Interviewer: What is the target, and where does the binder sit?

Designer: It is a lysine/arginine/ornithine-binding periplasmic protein. The binder, a 122-residue nanobody, is modelled against a patch of strands and loops with a helical edge. The structures and binding effects described here are computed predictions rather than measurements.

Interviewer: The target sequence is: MKIAKILIAAAALAIGTGAAQAEIKKVRIGTEGAYPPFNSVDTTGKLIGFDIDIANALCEKMKVECTFVAQDWDGIIPALLAKKYDAIVASMSITDERKEKVDFTIPYYLTPGNFMAPKDTKITEITPEALKGKVVGAQSSTTSATYLEDKYKGTEAKLYPTQDEANADLAAGRLDAVLVDKFVGYEWLEKTDAGKCCKFVGPDLKDVNPQGTGIAVRKEDTELREMLNKAIKEIQADGTYQKINAKYFPFPIN

The starting nanobody is: QVQLQESGGGLVQPGGSLTLSCAASGYTFDYGTSGWFRQAPGKENEGVAAIIISTGRTTYADSVKGRFTISRDNAKDTVYLRMNSLKPEDTAIYYCASIEEVYVRVDDERYWGQGTQVTVSS

A model of the two together, with the target as the first chain:
Amino acid sequence: MKIAKILIAAAALAIGTGAAQAEIKKVRIGTEGAYPPFNSVDTTGKLIGFDIDIANALCEKMKVECTFVAQDWDGIIPALLAKKYDAIVASMSITDERKEKVDFTIPYYLTPGNFMAPKDTKITEITPEALKGKVVGAQSSTTSATYLEDKYKGTEAKLYPTQDEANADLAAGRLDAVLVDKFVGYEWLEKTDAGKCCKFVGPDLKDVNPQGTGIAVRKEDTELREMLNKAIKEIQADGTYQKINAKYFPFPIN
Amino acid sequence: QVQLQESGGGLVQPGGSLTLSCAASGYTFDYGTSGWFRQAPGKENEGVAAIIISTGRTTYADSVKGRFTISRDNAKDTVYLRMNSLKPEDTAIYYCASIEEVYVRVDDERYWGQGTQVTVSS
């Protein structure tokens, strides 16, 4: 049988597979595509935004090929764990609850929460007592939704699959307010016709996202997390981050 | 082997409606984006509407917003463009395009249909 001498390569294949496993060449990235200006889809079907530009810059530093897969927010962590992709770059807040299932990089930006309300609102304060009995929207499975349910127990919380759906109901007068990450709210209020209805109310809420926004990876993928951490530091140090930041915001967000 | 086939084009009067279809073969609409482009006479190709297949999230060019609706039927591997309130400036060849994954370092590798003519005239 002419096969036994080829199978001496099995020991060499084990050595080769060990060497190949030590070299990451391709990273698949999950993102939502529904969270402008961080991640969205343009009219050509291309994923765009701050998260996409950061991911591109990180992949360039790591010298790996990266591709993107769009995934709904509620399924975004389960799909990572099912190995549908290798990293989540989707403006995901770092939380202790999420760390039970995934690991995170260091944060790549920081954002407070803030309430949006109609311009003609009677709301002048955003304390839990002041909002008692109000109908307040947030995107489901976010730190905004958790914060609303934990700190504003006297409100009627309405949760939506996407941020755009919460915003649409605010503009239509079906909500008294929306709790959202400030920079997403800023984009909607300042850069869309629908957002002209509305304004921020109250101060920034730093406690909504106290650990910042990070890239999620599977707990076993320690090498990838370390590569990403190094790349984040490199783009912050060499001016690449600041160039990307300036494309989207007139102020630094790190 | 991936193929996209458009249908539903034709001649219509201003204010009329058409629905374009884009049927895929050799390609499963699972994880990518799909959309419609158009090329009017003497103009460059432009993206008109796009849909994320997995989530149903849509986006539209400003010139068609409120008049055009993109949708999908994943069981049939088909994407639709319903065009209402058609105007003469909507006259173009309409192309279906699909991306299975979005490549971040190069221009998108797309699958393209053959195109279908839409003519809006008085």

How do they meet?

Designer: Numbering is sequential along each chain, with no antibody scheme. The binder's Thr33, Phe37, Thr59 and Arg110 gather around target residues Val41 to Gly45. Its CDR2 loop lies by target Gly33, Ala70 and Asp72, and CDR3 reaches target Leu47, Asn56 and Phe68. Each variant is compared with the parent, the best design so far.

Interviewer: With Thr33 to Val and Glu101 to Val, is binding tighter or looser?

Designer: Much looser, by prediction. In the parent, CDR1's Thr33 hydrogen-bonds to the backbone of target Gly45, and CDR3's Glu101 to target Thr67. Valine side chains can make neither bond, and the variant has no reliable pose.

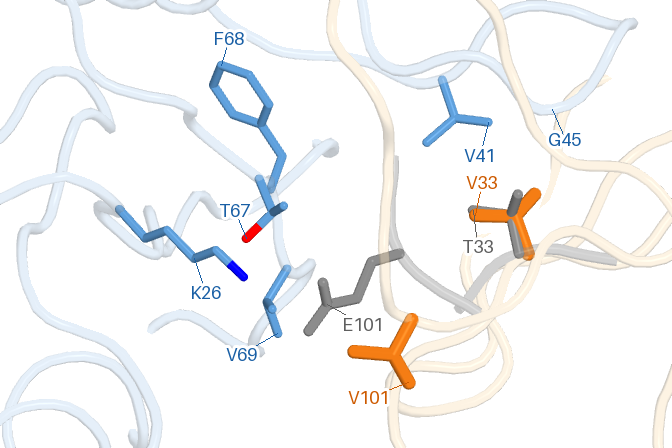
Thr33 to Val and Glu101 to Val near target Gly45 and Thr67, with old side chains gray, new ones orange and target residues blue. Here and below, any dashes link polar atoms that lie close in one sampled model; the description keeps to bonds found in a majority of the models.

Interviewer: Would you expect Thr33 to Val alone to destabilise the complex?

Designer: Yes, severe destabilisation is predicted, with no dependable placement. Valine has roughly threonine's shape without its hydroxyl, suggesting that this particular parent relies on the bond to target Gly45.

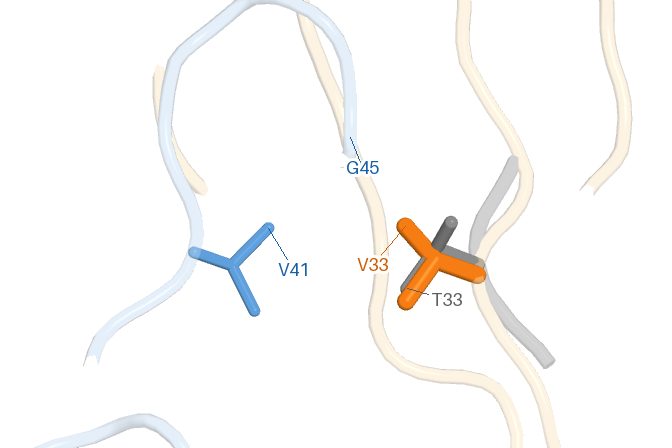
Thr33 to Val beside target Val41 and Gly45.

Interviewer: Do Ile52 to Tyr and Tyr103 to Ser damage binding?

Designer: They do; predicted binding suffers greatly. The binder's Ile52, in CDR2, nestles against target Gly33, Val41 and Ala70, while CDR3's Tyr103 rests on target Thr67. A ring may crowd the first spot and serine underfill the second, but the new geometry is uncertain.

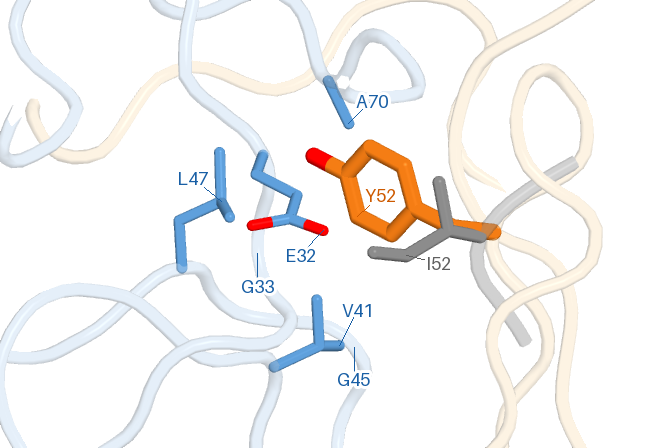
Binder Ile52 to Tyr among target Gly33, Val41 and Ala70.

Interviewer: How do Ile52 to Glu and Ser54 to Gly affect recognition?

Designer: Predicted recognition suffers badly, and no clear pose emerges. Glutamate would bring charge into a largely nonpolar contact. Glycine, also in CDR2, removes the hydroxyl that bonds to the backbone of target Ala70. Either could be responsible.

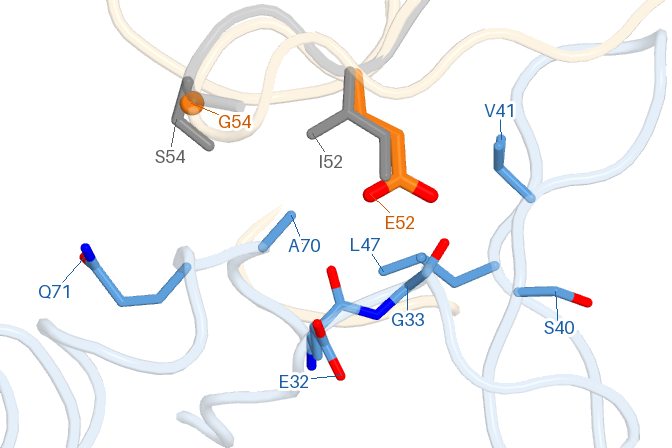
Binder Ile52 to Glu and Ser54 to Gly, overlaid on the parent's pose near target Val41 and Ala70.

Interviewer: Is binding preserved with Ile52 to Arg and Asp108 to Asn?

Designer: No, it is predicted to fall sharply, leaving no trustworthy pose. CDR3's Asp108 lies against target Lys46, and asparagine removes its complementary charge. Every replacement of binder Ile52 so far fares badly, suggesting a preference for compact hydrophobic packing, though each comes with another mutation.

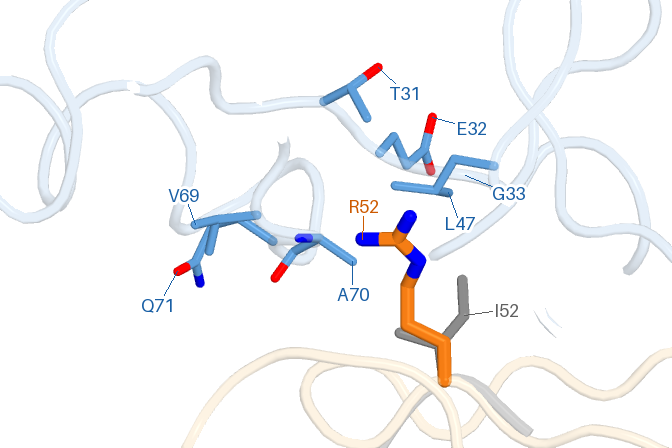
Binder Ile52 to Arg, overlaid on the parent's pose near target Glu32, Gly33 and Ala70.

Interviewer: Do Thr55 to Gln and Arg110 to Trp make a tighter or looser binder?

Designer: A far looser one, as modelled. CDR2's Thr55 touches target Asp72, and CDR3's Arg110 hydrogen-bonds to both backbone and side chain of target Thr44. Tryptophan probably cannot reproduce those bonds, but the variant's placement is unresolved and glutamine may also contribute.

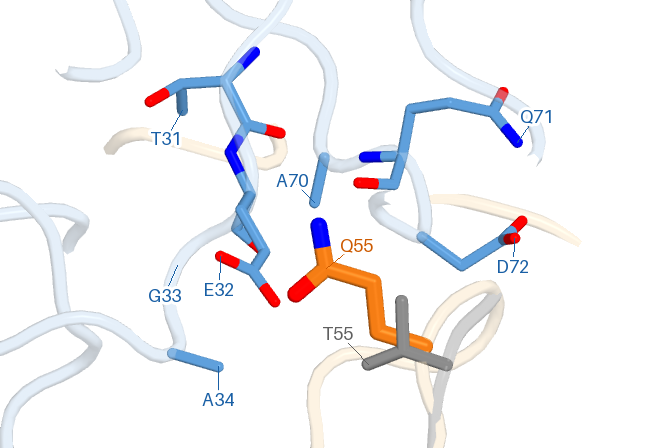
Thr55 to Gln, overlaid on the parent's pose near target Gln71 and Asp72.

Interviewer: Would Thr33 to Asp with Val102 to Ile destabilise the complex?

Designer: Yes, greatly, the prediction says, with no convincing pose. Aspartate would put a charge by the backbone of target Gly45. CDR3's Val102 touches target Leu47 and pairs backbones with target Phe68, an arrangement extra bulk might disturb. The starting design remains the parent.

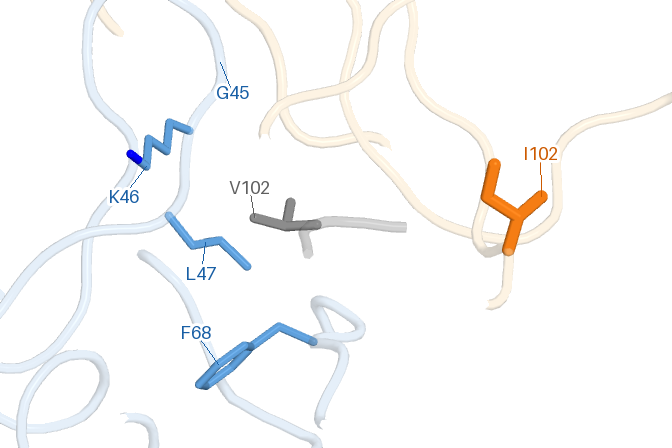
Val102 to Ile, overlaid on the parent's pose near target Leu47 and Phe68.

Interviewer: Assess whether Tyr31 to Asp with Thr55 to Val damages binding.

Designer: It doesn't; predicted binding improves, and both carry forward. In CDR1, Asp31 gives up tyrosine's packing against target Val69 and Lys84. Val55 keeps the contact with target Asp72 and adds Gln71. The binder's Arg57 gains a salt bridge to target Asp72 and a bond to the backbone of target Glu32, while binder Ala50, Ile52 and Ser54 lose contacts. A resettled CDR2 may explain the gain, but neither mutation is isolated.

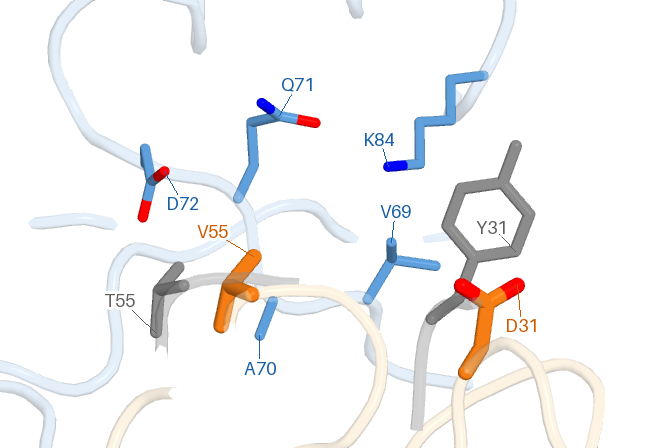
Tyr31 to Asp and Thr55 to Val with target Val69, Gln71, Asp72 and Lys84.

Interviewer: Help me understand what Arg105 to Lys does to recognition.

Designer: Predicted recognition improves, making this the parent. The arginine, in CDR3, has no lasting target contact, and lysine only grazes target Asn56. The binder's Val102 picks up packing against target Leu47, but these small changes don't clearly explain the gain.

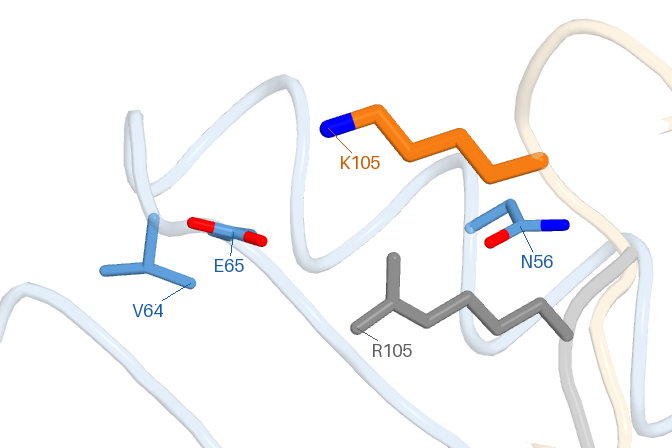
Arg105 to Lys near target Asn56 and Glu65, with the old binder overlaid on the new pose.

Interviewer: Is binding preserved with Glu101 to Asp and Arg110 to Lys?

Designer: No, predicted binding is reduced, so the parent stays. The shorter Asp101 loses contact with target Thr67, and Lys110 merely brushes target Thr44, where arginine hydrogen-bonds. Both charges are conserved, so reach and bonding geometry probably matter.

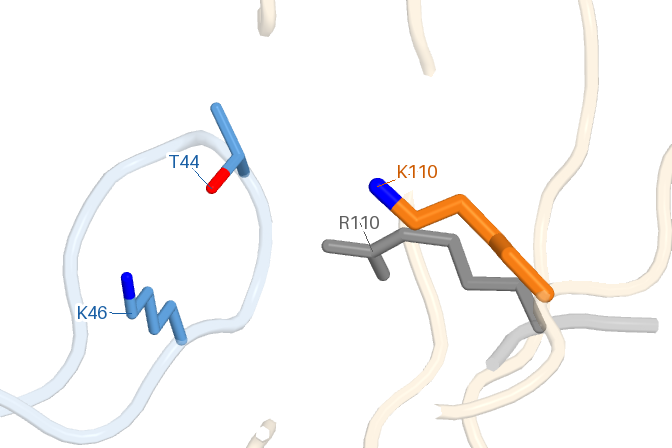
Arg110 to Lys beside target Thr44 and Lys46.

Interviewer: Is the Val102 to Phe variant tighter or looser?

Designer: Neither; predicted affinity roughly matches the parent's. Valine sits against target Leu47, whereas phenylalanine just skims target Thr67. The contacts don't explain why that trade costs so little. Valine is retained.

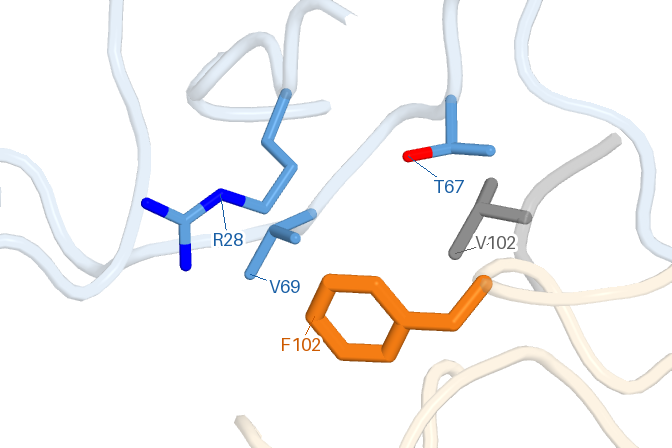
Val102 to Phe near target Arg28, Thr67 and Val69, with the old binder overlaid on the new pose.

Interviewer: Would you expect Arg57 to Ala and Val104 to Thr to destabilise the complex?

Designer: No, it is predicted to be stabilised, and both are kept. In CDR2, Ala57 still touches target Ala34 but gives up arginine's bonds to target Glu32 and Asp72. In CDR3, Thr104 keeps valine's packing against the target's Ile52 and Phe68, loses target Leu47 and hydrogen-bonds to target Asn56.

The pose shifts, restoring the lost contacts of binder Ala50, Ile52 and Ser54, while binder Val55 and Arg110 lose some of theirs. The benefit could come from that repositioning, the new hydroxyl or both.

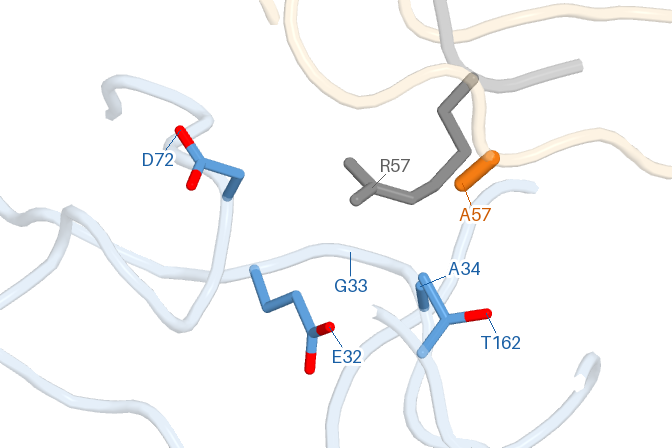
Arg57 to Ala near target Glu32, Ala34 and Asp72.

Interviewer: Do Thr33 to Val and Ile99 to Ser damage binding?

Designer: They don't; predicted binding improves, and this becomes the parent. Val33 loses the hydrogen bond to target Gly45 but stays against it, and the binder's Tyr103 now bonds to that backbone. Position 99, in CDR3, has no persistent target contact before or after.

Tyr103 may be replacing the bond that the starting design seemed to need. Whether Ser99 or the inherited mutations make valine acceptable is unclear, but a mutation's effect evidently depends on its surroundings.

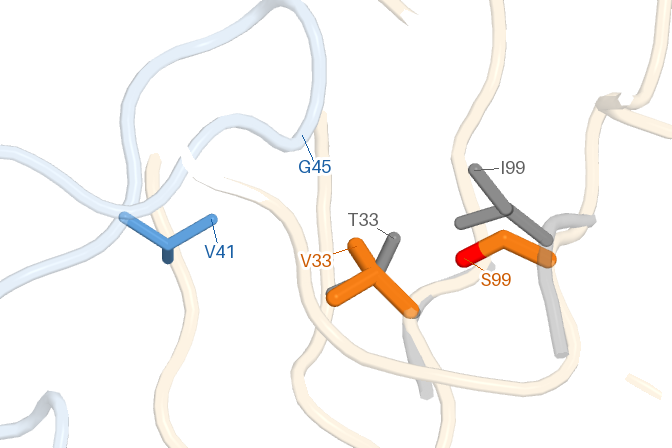
Thr33 to Val and Ile99 to Ser with target Val41 and Gly45.

Interviewer: What do Thr59 to Leu and Thr104 to Leu do to recognition?

Designer: Predicted recognition suffers heavily, with no credible pose, so neither is kept. CDR2's Thr59 fits against target Val41, Asp42 and Thr43, and Thr104 against target Ile52 and Phe68. Leucine may be too long for either spot.

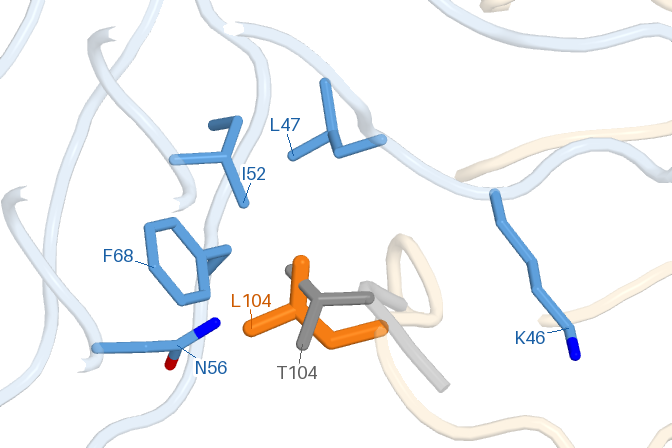
Thr104 to Leu among target Leu47, Ile52, Asn56 and Phe68.

Interviewer: Which design is best overall?

Designer: The one combining Tyr31 to Asp, Thr33 to Val, Thr55 to Val, Arg57 to Ala, Ile99 to Ser, Val104 to Thr and Arg105 to Lys. It is predicted to bind far better than the start, with a confidently modelled interface. In it, Asp31 forms a salt bridge with target Lys84, while Thr104 no longer shows its bond to target Asn56.

Its sequence is: QVQLQESGGGLVQPGGSLTLSCAASGYTFDDGVSGWFRQAPGKENEGVAAIIISVGATTYADSVKGRFTISRDNAKDTVYLRMNSLKPEDTAIYYCASSEEVYTKVDDERYWGQGTQVTVSS

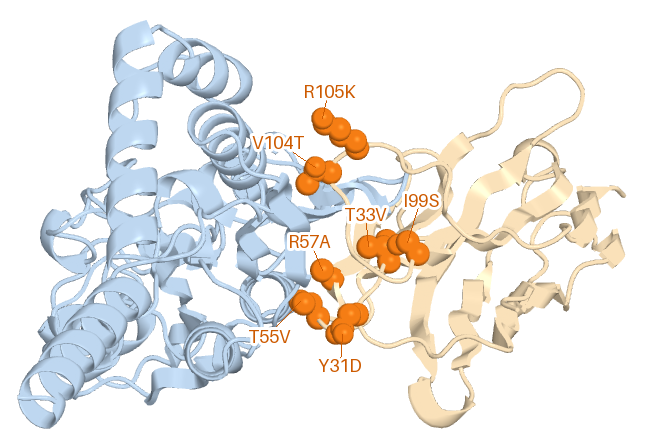
The whole final complex, with the target pale blue, the binder pale orange and side chains that differ from the start as orange spheres.

Interviewer: What does this target want from a binder?

Designer: The predictions favor compact side chains for packing: binder Ile52 against target Gly33 and Val41, Thr59 along target Val41 to Thr43, Val55 by target Ala70 and Gln71, and Ala57 on target Ala34. In CDR3, Val102 and Thr104 cover the target's hydrophobic Leu47, Ile52 and Phe68.

They also favor hydrogen bonds to the target's backbone, from binder Ser54 to target Ala70, Arg110 to target Thr44, and Tyr103 to target Thr44, Gly45 and Leu47. Target Gly45 seems to want a hydroxyl partner, whether from binder Thr33 or Tyr103.

They disfavor leaving that glycine without a partner, putting charged or aromatic residues at binder position 52, lengthening 59 and 104 together, and replacing Arg110. Most of those warnings come from paired mutations, so the blame on any single position is tentative.